Designing a minibinder against an AlpA family transcriptional regulator

The target is an AlpA family transcriptional regulator from Pseudomonadota, or possibly one domain of it.

Target sequence: MKQEPRVTPTFLRLKHIIGDNKKNIQPIIPVSKSAWWDGIKRGIYPKPIKLSENMTVWRSDDIQKLVDDIVEANFQ

The site combines a helical stretch, from Gln64 to Phe75, with a loop containing Pro27, Ile28 and Pro30. The binder has 74 residues in three helices, and at first it cannot be placed reliably on the target.

Starting sequence: SELRRLAREIRRKLKNVDSEKFNKYASQIVSAALKTGKLQKKKDKEKSERERRRLEREMEKNMKEIIKLLEAAQ

Co-folded model of the target and the binder:
Amino acid sequence: MKQEPRVTPTFLRLKHIIGDNKKNIQPIIPVSKSAWWDGIKRGIYPKPIKLSENMTVWRSDDIQKLVDDIVEANFQ
Amino acid sequence: SELRRLAREIRRKLKNVDSEKFNKYASQIVSAALKTGKLQKKKDKEKSERERRRLEREMEKNMKEIIKLLEAAQ
């Protein structure tokens, strides 16, 4: 299944992907921080973009595709 | 089967969601989808037909919840 993503030229930081209870940020992908990095290492989550040595982000359309892929993979 | 029907419905509705509304429910949808996948793996390893059917009913419940969330996101 494929859904054309909306044009969204934004970048997401880790806390916006997996959430942050202290800042009331709801997750998109509700996994732990360690599970997130392990998934990247194993190739199941998209690789980040390093904007600087201390700033790591993900493209919002990569995260949207990941959501679609998770749902699609579990309902074949 | 009922699981196959529900999966088809989920795939169909996912194509028609509004992006902004979908983000409101994304956490719940992804969580339920991941849980359904785990239940499928349990069912695949389960030898008891009674327990396999129990796992199947739990999967159906989760999939129906996903459908409700997707409908809210249209």

All structures and outcomes here are computed predictions, and real binding may differ. Each variant is made from, and compared with, the best design so far, called the template. Mutations always refer to the binder.

1. Ala7Trp + Val30Leu enlarges residues in helices 1 and 2, neither with known contacts. Compared with the template, this binder shows a loss of predicted affinity. Its placement remains uncertain, so no contacts explain the loss.

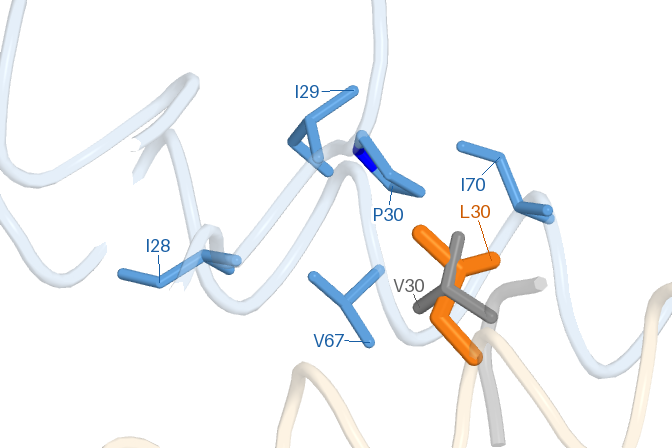
Val30Leu is shown near target Ile28, Pro30, Val67 and Ile70, with the old side chain gray, the new one orange and target residues blue. Each close-up shows one of several predicted models, with close polar atoms joined by dashes; the discussion ignores those that don't recur across predictions.

2. Ser27Gly removes a helix 2 side chain with no assigned partner. Predicted binding is improved, and this variant becomes the template. The binder now takes a defined position, with Gly27 grazing target Pro27, Ile28 and Pro30. Losing the side chain probably lets the helix approach this loop.

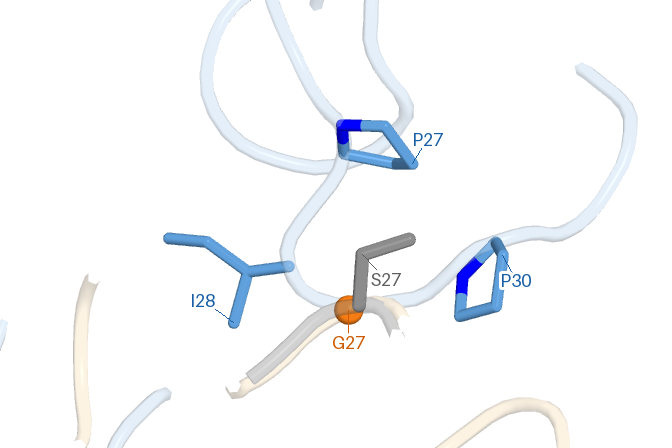
Ser27Gly is shown with target Pro27, Ile28 and Pro30.

3. Ala7Lys lengthens a helix 1 residue that rests against target Phe75. The computed effect on binding is neutral, and the template stays. Lys7 meets the same ring, apparently adding little.

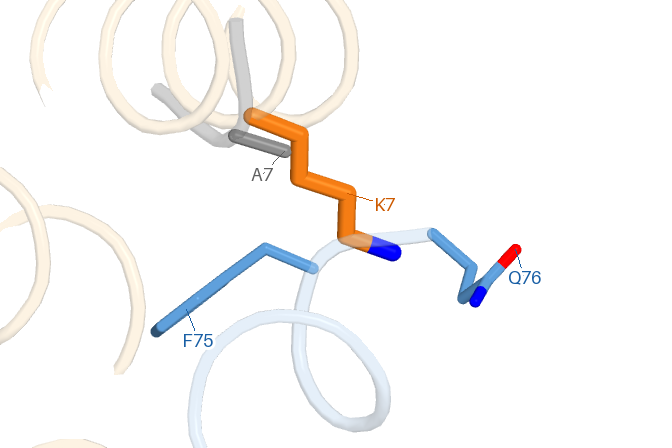
Ala7Lys is shown with target Phe75 and Gln76.

4. Ser31Val replaces a polar helix 2 residue lying against target Pro30. The change leaves modelled binding about the same and is not kept. Val31 still touches that proline, and binder Leu14 now meets target Asp68, without evident benefit.

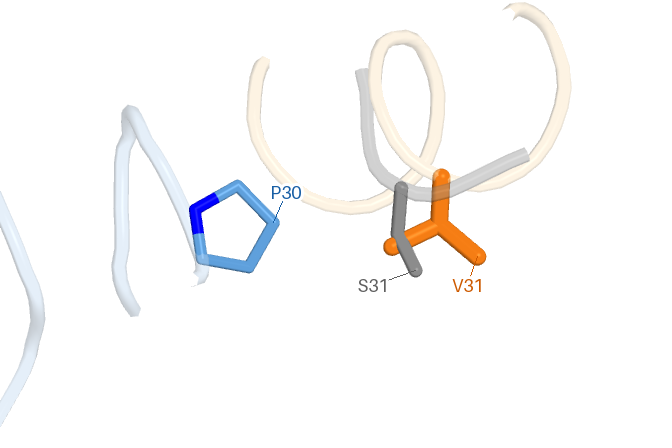
Ser31Val is shown beside target Pro30.

5. Ala7Lys + Ser31Thr + Leu34Arg + Glu71Asp changes residues touching target Phe75, Pro30 and Ile70, respectively, and a helix 3 residue with no lasting contact. The variant is predicted to bind far better and becomes the template. Lys7 and Arg34 hydrogen-bond to the target backbone at Phe75 and Pro30, respectively, while Thr31 only brushes Pro30 and Asp71 stays unengaged. Binder Arg11 trades its bond to the Phe75 backbone for a salt bridge with target Glu72. Binder Asn23 and Ala26 settle on target Ile28, and contacts with target Met1 disappear. The new polar links may anchor both helices, but no single mutation can take the credit.

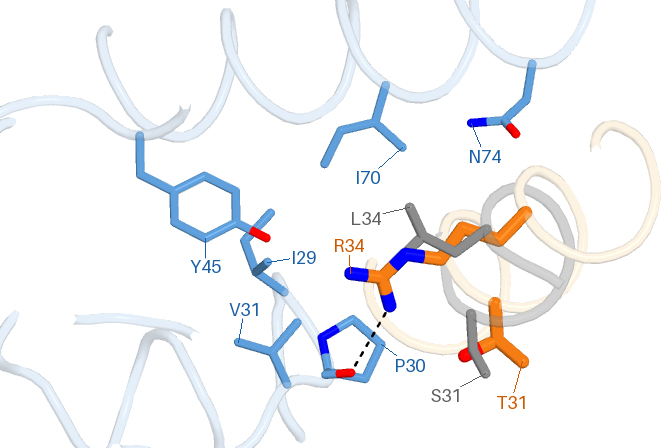
Leu34Arg + Ser31Thr is shown with target Pro30, Val31, Tyr45, Ile70 and Asn74.

6. Arg11Lys alters the helix 1 residue paired with target Glu72. This binder shows a loss of predicted affinity and is dropped. Lys11 keeps the salt bridge, so the contacts do not explain the loss. Arginine's longer reach and broader charged group may fit better.

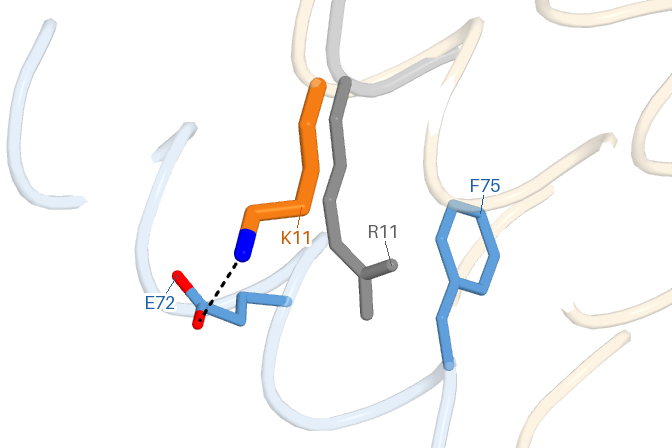
Arg11Lys is shown with target Glu72 and Phe75.

7. Leu14Arg + Thr36Ile changes a helix 1 residue on target Val71 and a helix 2 residue on target Phe75. Modelled binding is improved, and both mutations enter the template. Arg14 forms a salt bridge with target Asp68, while Ile36 stays on Phe75. Binder Asn23 and the Ser19 backbone gain hydrogen bonds to target Gln64, although binder Gly27 loses a backbone bond to target Pro27 and binder Val30 leaves target Ile70. Charge pairing is a plausible cause, but the mutations are not tested separately.

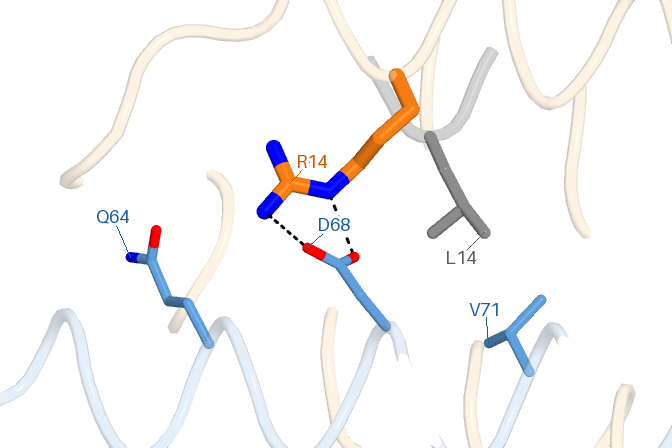
Leu14Arg is shown with target Gln64, Asp68 and Val71.

8. Gly37Leu adds a side chain where helix 2 skims target Asn74. The predicted effect on binding is a large reduction, so Gly37 stays. The binder no longer has a dependable placement, suggesting there is too little room for leucine.

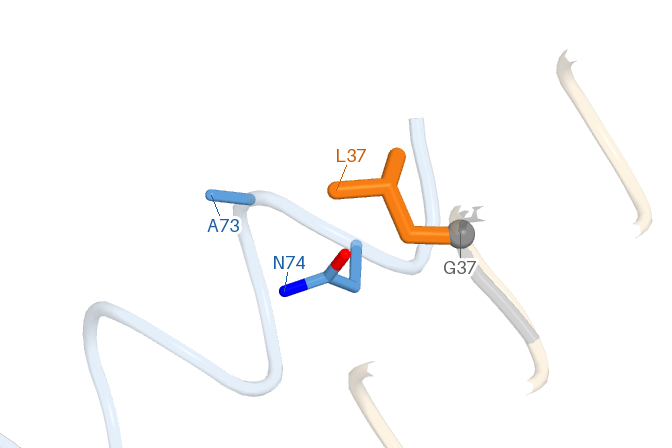
Gly37Leu is laid onto the template's pose beside target Ala73 and Asn74.

9. Arg34Leu restores the original residue at a position now resting on target Pro30. The change does not appreciably alter predicted binding, and the template keeps Arg34. Leucine lies against the same proline, so a positive charge seems dispensable here.

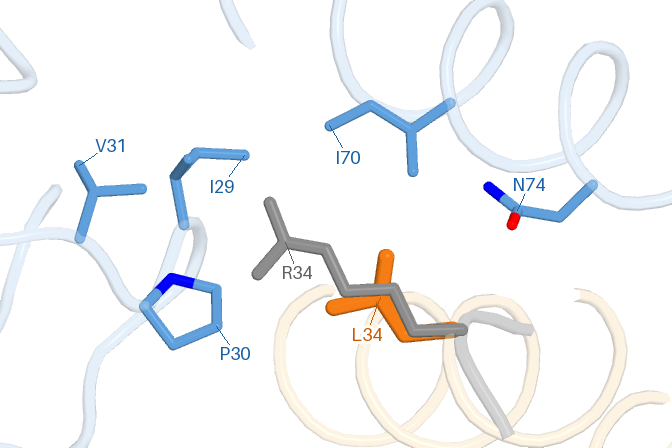
Arg34Leu is shown with target Pro30, Val31, Ile70 and Asn74.

10. Lys7Met + Arg11Asn replaces the helix 1 residues bonded to the target's Phe75 backbone and Glu72 side chain. The variant is expected to be far less able to bind and is set aside. Met7 keeps the ring contact without the hydrogen bond, and Asn11 has no stable partner. Binder Ser19 and Asn23 also release target Gln64, though binder Gly27 and Val30 recover their earlier contacts. Losing the polar anchors probably outweighs that recovery.

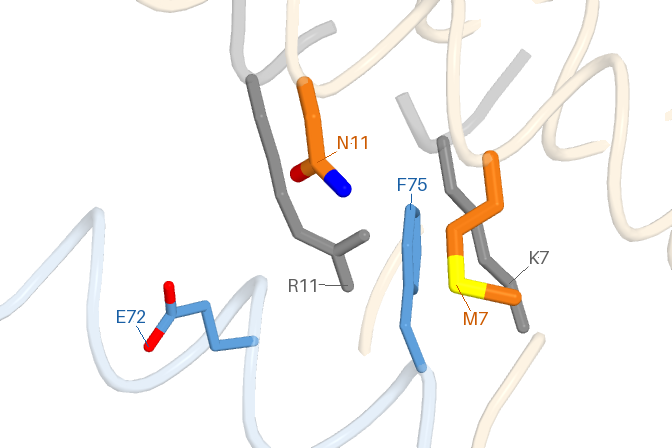
Lys7Met + Arg11Asn is shown with target Glu72 and Phe75.

11. Ile10Pro + Arg14Gly + Asn23Lys + Ala26Gln changes the partners of target Phe75, Asp68, Ser60 with Gln64, and Val67, respectively. This binder shows a large loss of predicted affinity and is discarded. It cannot be positioned reliably. Proline and glycine may destabilize helix 1, while the longer side chains may crowd helix 2 away from the target.

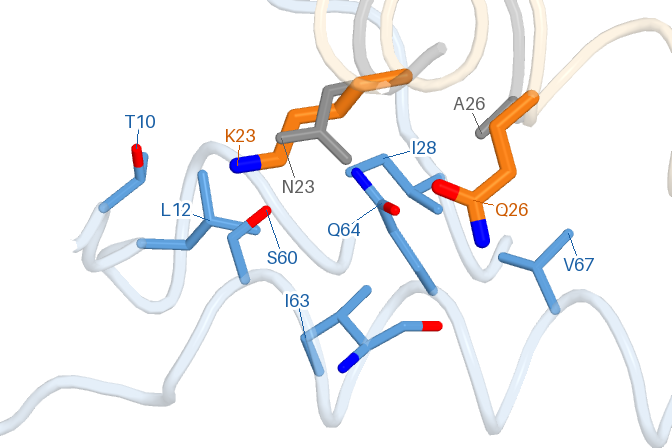
Asn23Lys + Ala26Gln is laid onto the template's pose near target Ile28, Ser60, Gln64 and Val67.

12. Val30Tyr + Gly37Tyr puts aromatic rings where helix 2 meets target Val67 and grazes Asn74. Predicted binding is severely impaired, and the template stands. No clear binding arrangement remains. Crowding is a likely cause, as with Gly37Leu, but the share due to Tyr30 is unknown.

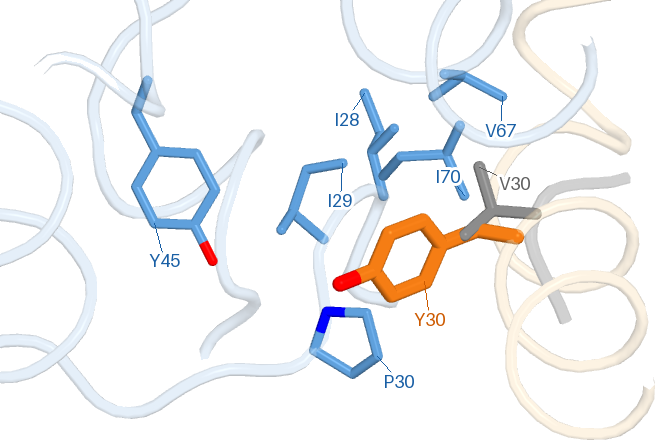
Val30Tyr is shown with target Ile28, Pro30, Tyr45, Val67 and Ile70.

13. Ile10Tyr changes a helix 1 residue lying against target Phe75. The computed effect on binding is an improvement, and the variant becomes the template. Tyr10 reaches both Val71 and Phe75 of the target. Binder Arg14 gains a hydrogen bond to target Gln64, and binder Gly27 and Arg34 bond to the target backbone at Pro27 and Pro30. Binder Ser19 loses its bond, and Ile36 loosens from target Phe75. The broad ring probably covers the hydrophobic patch more fully.

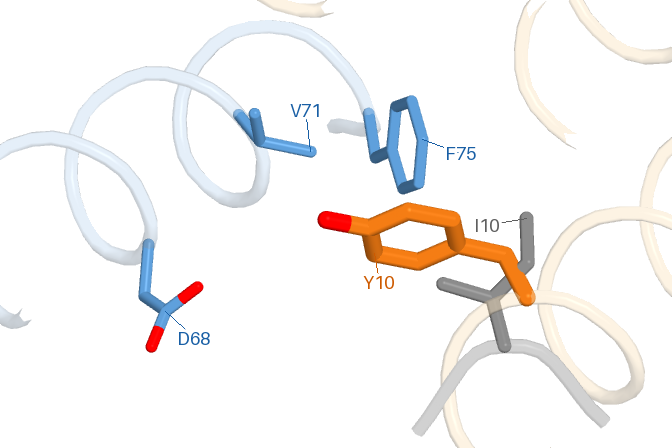
Ile10Tyr is shown with target Asp68, Val71 and Phe75.

14. Lys7Tyr + Arg14Glu + Arg34His + Ile36Leu replaces residues bonded to target Phe75, Gln64 with Asp68, and Pro30, plus one brushing Asn74 and Phe75. The change greatly impairs modelled binding and is not kept. The binder shifts, positions 7 and 34 lose their bonds to the target backbone, and binder Arg11 parts from target Glu72. Glu14 still bonds to target Gln64 but puts a negative charge beside Asp68. Repulsion and lost anchors probably both contribute.

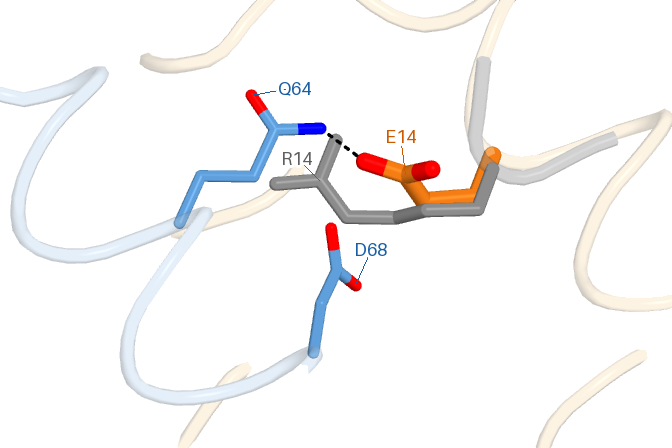
Arg14Glu is shown with target Gln64 and Asp68, with the template laid onto the variant's pose.

15. Lys15Ile removes a helix 1 charge with no lasting target contact. The variant is expected to bind about as well, and the template stays. Ile15 also finds no partner, which probably explains the tolerance.

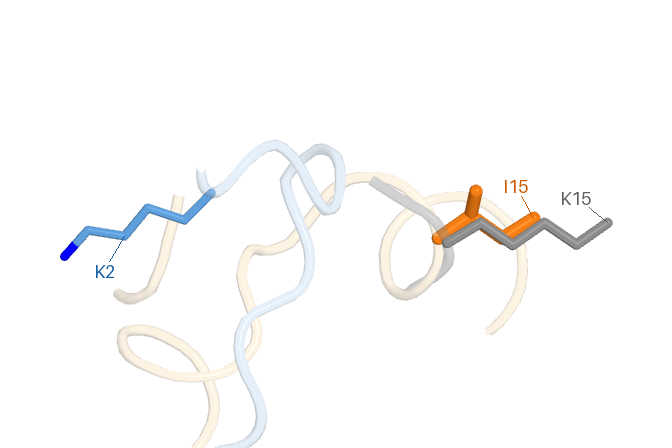
Lys15Ile is shown with target Lys2.

16. Asn16Tyr enlarges the next residue, which also lacks a stable partner. This binder shows essentially no change in predicted affinity and is not adopted. The ring makes no persistent contact, apparently lying outside the interface.

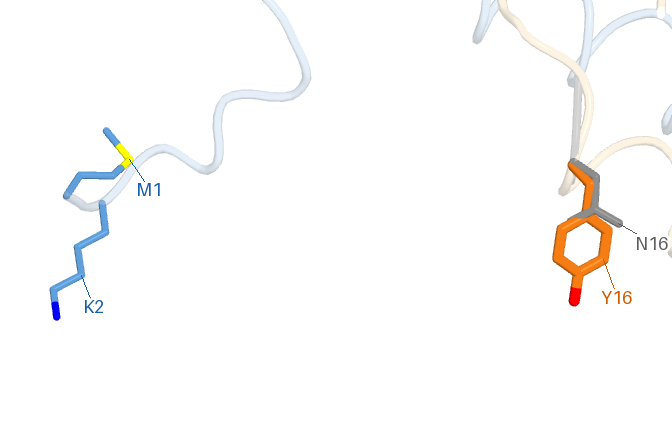
Asn16Tyr is shown with target Met1 and Lys2.

17. Ala33Tyr + Arg34Thr changes helix 2 residues that rest on target Val71 and bond to the target's Pro30 backbone. Predicted binding is strongly impaired, so neither is kept. Tyr33 touches target Val71, Asn74 and Phe75, but Thr34 only grazes Asn74. Binder Asn23 loses its bond to target Gln64, and binder Ile66 leaves target Phe75. Since leucine is tolerated at position 34, bulk at 33 is the likelier cause, although threonine may also contribute.

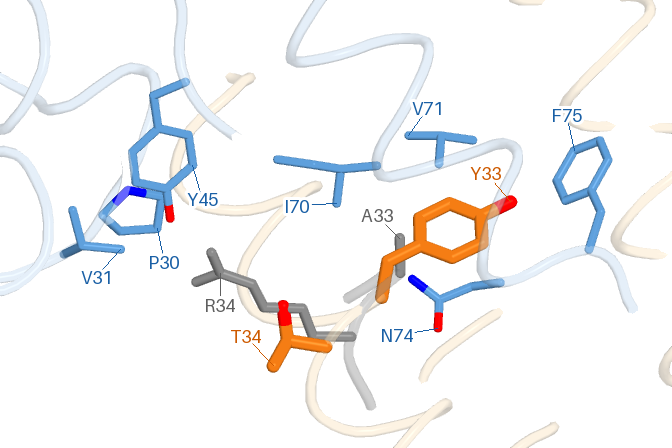
Ala33Tyr + Arg34Thr is shown with target Pro30, Val71, Asn74 and Phe75.

The best design is variant 13, predicted to bind far better than the start and with a confidently modelled interface. It carries Ala7Lys + Ile10Tyr + Leu14Arg + Ser27Gly + Ser31Thr + Leu34Arg + Thr36Ile + Glu71Asp.

Final sequence: SELRRLKREYRRKRKNVDSEKFNKYAGQIVTAARKIGKLQKKKDKEKSERERRRLEREMEKNMKEIIKLLDAAQ

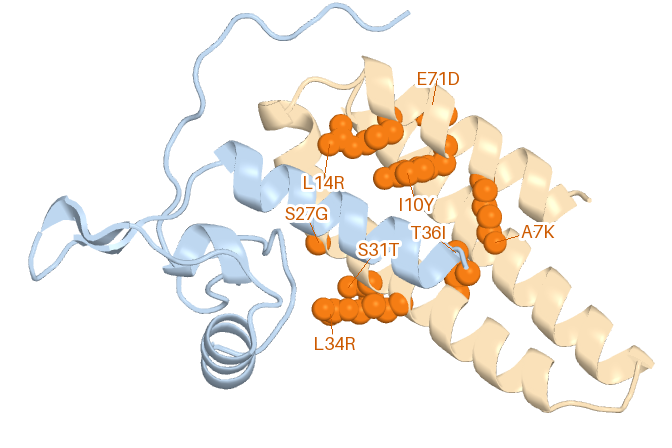
The whole complex is shown with the target pale blue, the binder pale orange and side chains that differ from the start as orange spheres.

The predictions favor a binder whose helix 1 matches the target helix's acidic and hydrophobic face: arginines at 11 and 14 for target Glu72 and Asp68, tyrosine at 10 across Val71 and Phe75, and lysine at 7 reaching the Phe75 backbone. Only Arg11 and Tyr10 have support from single mutations. Binder Phe22 and Asn23 meet target Gln64, while the hydrophobic Met63 and Ile66 of binder helix 3, never varied, lie against target Phe75.

Along helix 2, the predictions favor small residues: glycine at 27 beside the target loop, glycine at 37 near target Asn74 and, less certainly, alanine at 26 and 33 and valine at 30. Binder position 34 accepts arginine or leucine, and 15, 16 and 31 tolerate the changes tried. The things to avoid are bulk on this close-fitting face, helix-breaking residues, and removing or reversing the positive charges that face the target's acidic side chains.